# Side-chain swaps in a minibinder against a toxin

The target is a toxin, or possibly one domain of it.

Target sequence: MSDEPQWRWEYDPDAAHVIGGLPDHVTAEVERLAGELVALAEASVDITDIGEGPKRGASGGVRRLPLLTEGWFYALPLPRLRLVAIVRVIPPFAHL

Its site combines strands bearing nonpolar and charged side chains, a glycine-rich loop, a loop with neighbouring aspartate and proline residues, and a few helical positions.

The first baseline is this 90-residue minibinder: NRYRDMKLTKRSLLYMVDAMADDLLAAGDELSEDEAEDVVFDHFEAYEISPGNFPHVLKYLPRFVPPEELGQFIGLAERGFARLEAERAQ

The two are predicted to dock like this:
Amino acid sequence: MSDEPQWRWEYDPDAAHVIGGLPDHVTAEVERLAGELVALAEASVDITDIGEGPKRGASGGVRRLPLLTEGWFYALPLPRLRLVAIVRVIPPFAHL
Amino acid sequence: NRYRDMKLTKRSLLYMVDAMADDLLAAGDELSEDEAEDVVFDHFEAYEISPGNFPHVLKYLPRFVPPEELGQFIGLAERGFARLEAERAQ
């Protein structure tokens, strides 16, 4: 019986669109990092200012975070929904 | 083709527009027009907004933007998308 929804993350629009076709080690790292973002938010850490934002680290808006060596992923914190949406994953330049 | 050939859902576009508009409104007049356009561009880049999705972005703006700001936000959205399209053409 909780008064507030717990923070969660999800792929947006879904996993097939965001991580479809990526190597397992890339998706495992994205999911580990998404889980860390949720854990920080549950501990009342402000996650709206992590990584790179549109205003050079200012709070709010979409965040771009490093992923492994030379990769990135985009996360959109939605505090009113207690949600971290994982929107896009750019894998490292490992050959495909 | 420089984009994935698939459409974002209505929910996804609403998430993006909600967050983007909220960020711009919270900043108020602290952002120059160029900085505000950067905010729009970065959201559109992250979501890989396509020509097919862009009209829906414009349709959803009024849900999150007060009427007195709507003209300015439409202008920002059009310029941010035009910039994204220009970069895709390079």

Each mutant is compared with the baseline, meaning the best design so far. All structures and outcomes are computed, and none has been confirmed by experiment.

## Mutant 1: Y47N

Binder Y47, in helix 2, hydrogen-bonds to target D12 and rests against L76 and V87. What would you expect from Y47N?

Prediction: Expect much weaker binding. The mutant has no reliable placement on the target. Asparagine is probably too short to replace either the ring's packing or the hydroxyl's bond. Y47 stays.

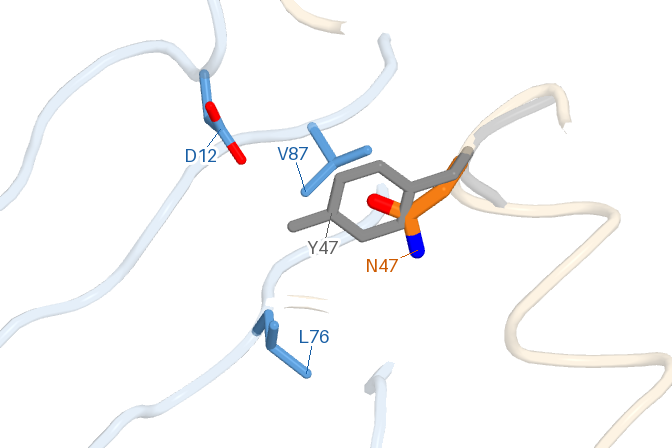
Y47N laid onto the earlier pose, with the old side chain gray, the new one orange, and target D12, L76 and V87 blue. Dashes in these pictures mark polar contacts in a single prediction; some don't hold up in repeat predictions, and the text doesn't count them.

## Mutant 2: E48D

Binder E48, in a loop, lies against target R88 and forms a salt bridge with it. Is binding up, down or flat after E48D?

Prediction: Flat. The shorter aspartate keeps no lasting contact, which suggests that this salt bridge adds little. The swap is not kept.

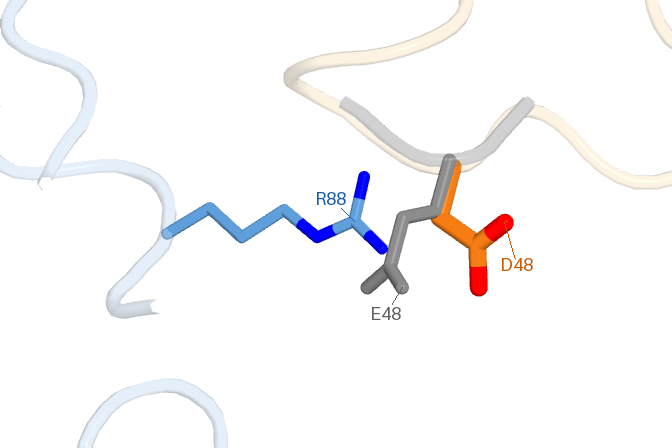
E48D beside target R88.

## Mutant 3: Y47L

Leucine offers a nonpolar replacement for binder Y47, which touches target D12, L76 and V87. Could you say whether the binder attaches better after Y47L?

Prediction: No, it attaches far less well, and its pose is uncertain. Nonpolar character alone seems insufficient, as leucine lacks tyrosine's reach, flat ring and hydroxyl. The baseline stands.

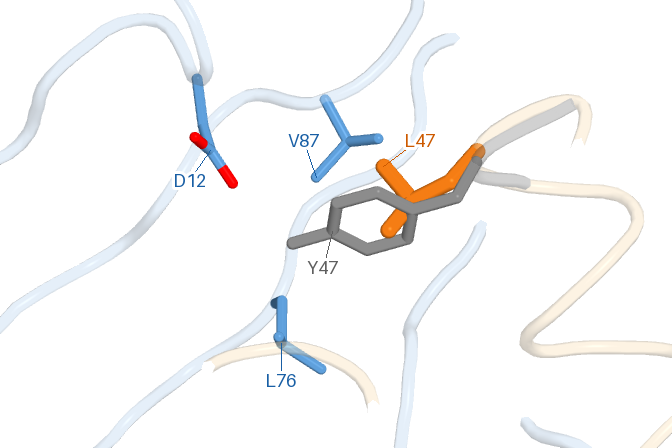
Y47L laid onto the earlier pose, with target D12, L76 and V87.

## Mutant 4: Y47Q

Glutamine is longer than asparagine and can donate a hydrogen bond, as binder Y47 does in its contact with target D12. Does Y47Q strengthen the binder's hold?

Prediction: No, binding gets much weaker, again without a dependable pose. Polar and nonpolar replacements both fall short, so this position probably needs packing and hydrogen bonding together. Tyrosine remains.

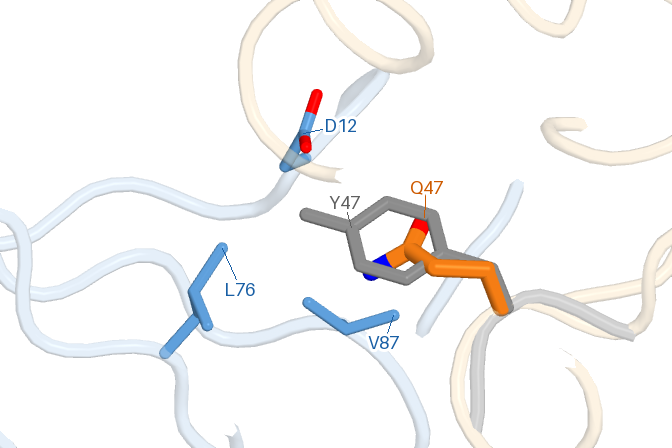
Y47Q laid onto the earlier pose, near target D12, L76 and V87.

## Mutant 5: H43W

Binder H43, in helix 2, sits against target G61 and V62 and hydrogen-bonds to the V62 backbone. What would you expect from H43W?

Prediction: Expect weaker binding. The binder adopts a different pose, in which tryptophan only grazes target A58. The double ring may be too bulky to lie so close to the target backbone. H43 stays.

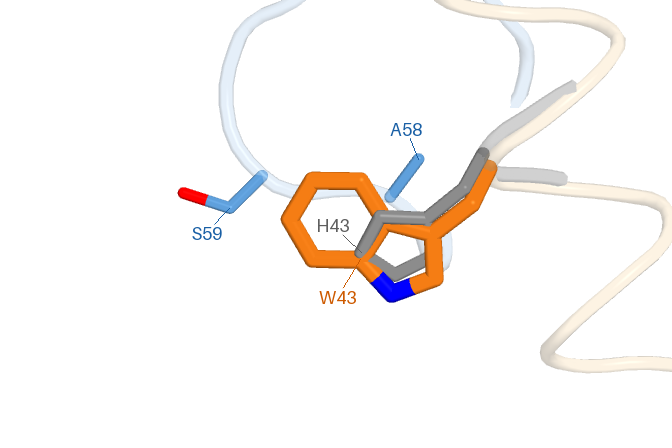
H43W with target A58 and S59, the old binder laid onto the new pose.

## Mutant 6: K7N

Binder K7, in a loop, just brushes target H17. Up, down or flat: binding after K7N?

Prediction: Flat. Asparagine makes no persistent contact, and the lysine apparently has little to lose. The baseline is unchanged.

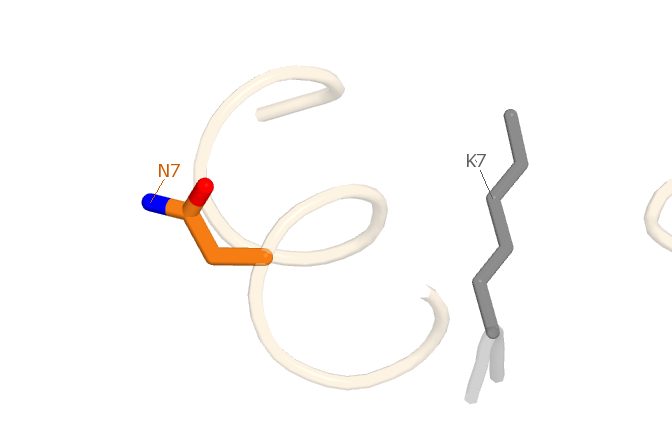
K7N, the old binder laid onto the new pose, with no target residue near enough to draw.

## Mutant 7: S12N

Binder S12, in helix 1, hydrogen-bonds to target D12. Does the binder attach better after S12N?

Prediction: No, it attaches far less well, and no trustworthy pose emerges. Serine's small hydroxyl probably reaches the carboxylate in a space too tight for an amide. S12 is retained.

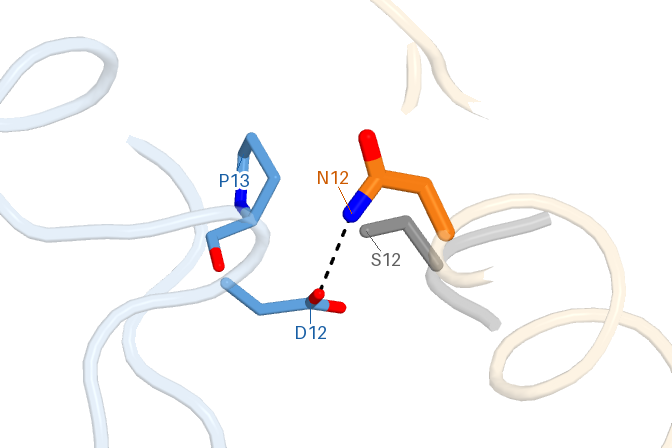
S12N beside target D12 and P13.

## Mutant 8: D22N

Binder D22, in helix 1, forms a salt bridge with target R80. Does D22N, which removes the charge at similar size, strengthen the hold?

Prediction: No, binding stays roughly where it was. Asparagine only skims R80, and binder R11 loses its salt bridge to target E10. Binder D18 also pairs with R80, which may cushion the change. The swap is set aside.

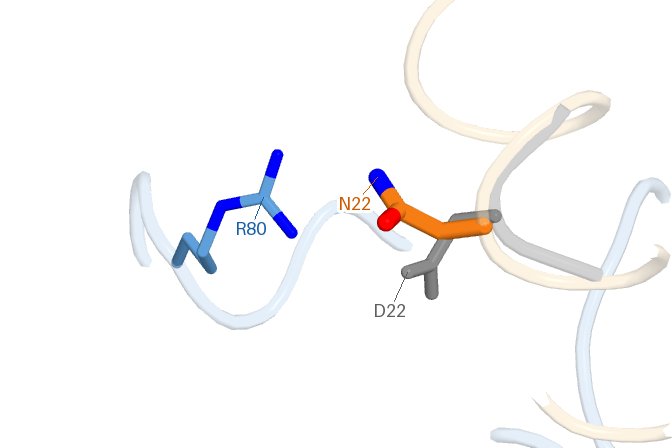
D22N beside target R80.

## Mutant 9: R11P

Binder R11, in helix 1, forms salt bridges with target E10 and D12 and hydrogen-bonds to the backbone of target P13. What would you expect from R11P?

Prediction: Expect much weaker binding, with no settled pose. Proline removes the charge and, lacking a backbone NH, may also disturb the helix. This mutant cannot separate those effects. R11 stays.

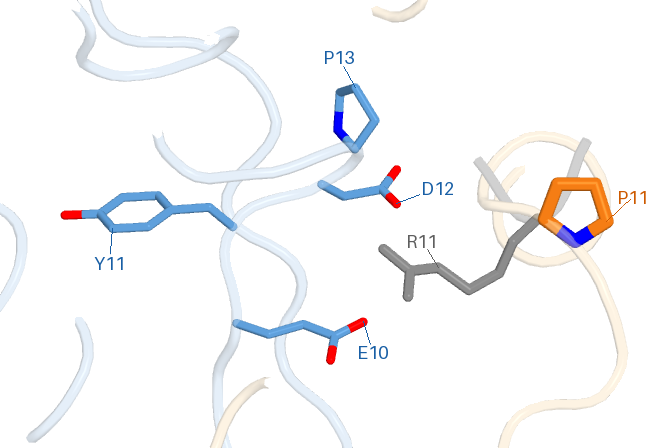
R11P with target E10, Y11, D12 and P13.

## Mutant 10: D23L

Binder D23, in helix 1, pairs with the charge of target K55 and lies against G60 and G61. Is binding up, down or flat after D23L?

Prediction: Up. Leucine nestles against target P54 and G60, and binder H43 also gains contact with P54. Covering this proline and glycine surface with a nonpolar group probably outweighs the salt bridge, since a charge is costly to pull out of water. D23L joins the baseline.

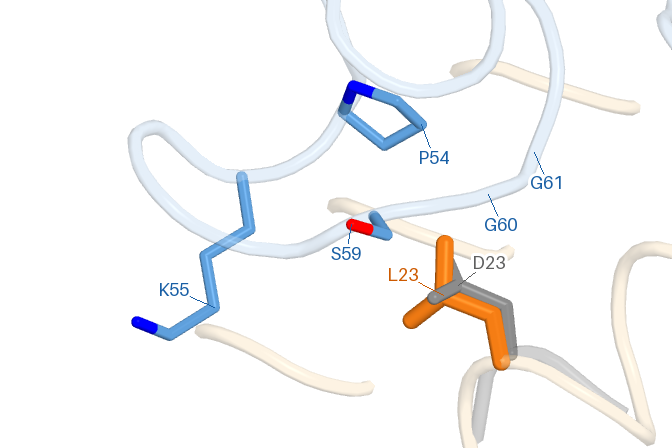
D23L with target P54, K55, S59, G60 and G61.

## Mutant 11: T9P

Binder T9, in the loop before helix 1, makes only glancing contact with target P13. Could you say whether the binder attaches better after T9P?

Prediction: Yes, it attaches better. The new proline settles against P13, as does neighbouring binder L8. Proline's restricted backbone may hold the loop in a shape that presents both side chains. T9P is carried forward.

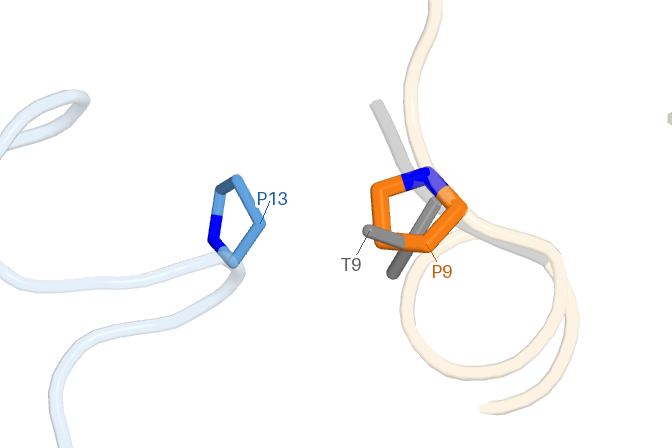
T9P beside target P13.

## Mutant 12: V39L

Binder V39, in helix 2, rests on target P54. Does the larger side chain of V39L strengthen the hold?

Prediction: No, binding gets weaker. Leucine still rests on P54, so the contacts do not explain the loss. Valine stays.

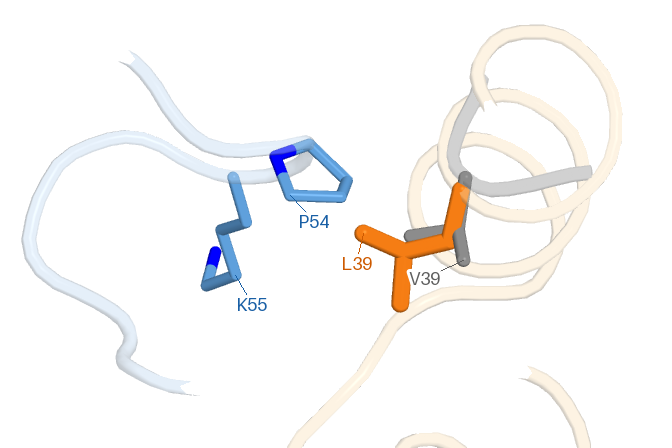
V39L with target P54 and K55.

## Mutant 13: D42M

Binder D42, about a turn further along helix 2, also lies against target P54. What would you expect from D42M?

Prediction: Expect stronger binding. Methionine keeps P54 and extends to target G53, V62, R64 and Y74, while binder E45 gains a hydrogen bond to Y74. The long, flexible, nonpolar chain appears to fill space between the target's loop and strands that aspartate cannot reach. D42M enters the baseline.

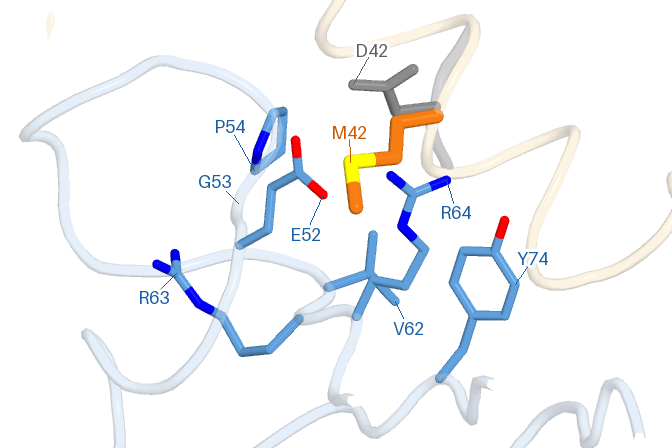
D42M among target G53, P54, V62, R64 and Y74.

## Mutant 14: H43Y

Binder H43 still touches target G61 and V62 and bonds to the V62 backbone. Up, down or flat: binding after H43Y?

Prediction: Down. Tyrosine makes the same contacts, including the hydrogen bond, so they leave the drop unexplained. Taken with H43W, it hints that rings larger than histidine fit poorly here. The swap is dropped.

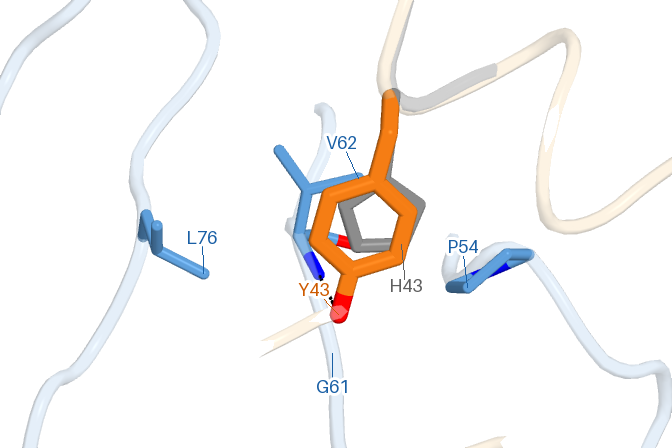
H43Y with target P54, G61, V62 and L76.

## Mutant 15: D38E

Binder D38, in helix 2, scarcely reaches target P54. Does the binder attach better after D38E?

Prediction: No, about as before. Glutamate also only grazes P54, so the extra length seems to find nothing useful. D38 remains.

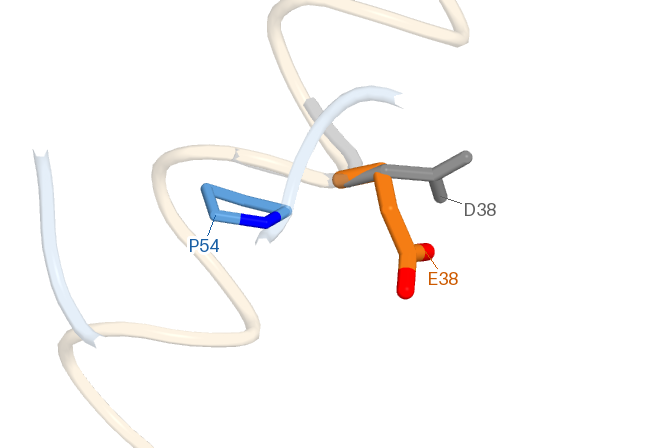
D38E beside target P54.

## Mutant 16: Y15R

Binder Y15, in helix 1, lies across target D12, L78, L81 and L83. Does Y15R strengthen the hold?

Prediction: No, binding stays roughly where it was. Arginine keeps L78 and forms salt bridges with target E10 and D12, but gives up L81 and L83 and approaches the like charge of target R8. Elsewhere, binder E45 gains packing against target Y74, and binder L23 loses target G60. Gains and losses plausibly cancel, and Y15 is kept.

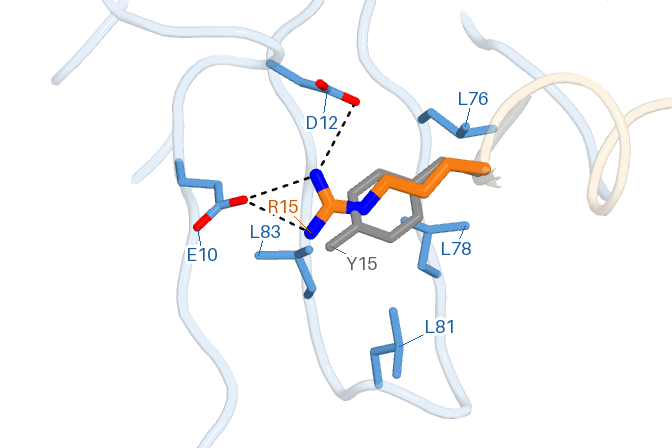
Y15R with target E10, D12, L76, L78, L81 and L83.

## The design with T9P, D23L and D42M

The best design overall carries these three swaps and is predicted to bind far better than the start, with a confidently modelled interface.

Final sequence: NRYRDMKLPKRSLLYMVDAMADLLLAAGDELSEDEAEDVVFMHFEAYEISPGNFPHVLKYLPRFVPPEELGQFIGLAERGFARLEAERAQ

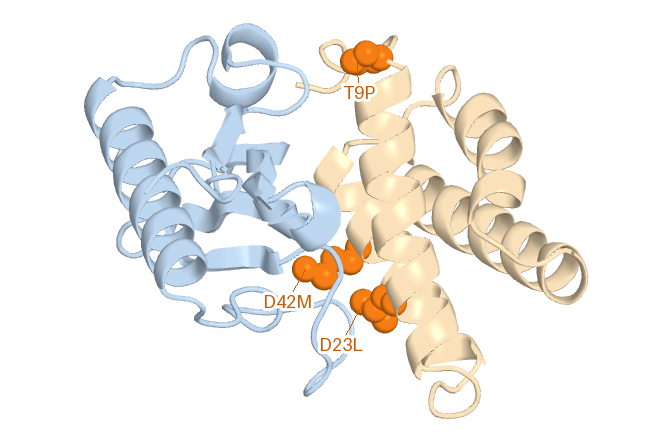
The whole final complex, with the target pale blue, the binder pale orange and the side chains that differ from the start as orange spheres.

## What this target wants from a binder

The predictions favor closely fitted hydrogen bonders: tyrosine at binder position 47, bonding to target D12 while covering L76 and V87, a small serine at 12, also bonding to D12, and histidine at 43 against the target V62 backbone.

Around them, the predictions favor nonpolar cover for the target's loops. Binder P9 and L8 meet target P13, binder L23 and V39 meet target P54, and binder M42 reaches from P54 to V62 and Y74. Size matters too, with valine preferred to leucine at 39.

The salt bridges from binder D22 and E48 each look dispensable, and the swaps at 7 and 38 change little. Position 15 accepts either tyrosine's packing or arginine's charge pairing. The predictions argue against smaller, nonaromatic residues at 47, larger rings at 43, asparagine at 12 and proline at helical position 11, although proline suits the loop just before it.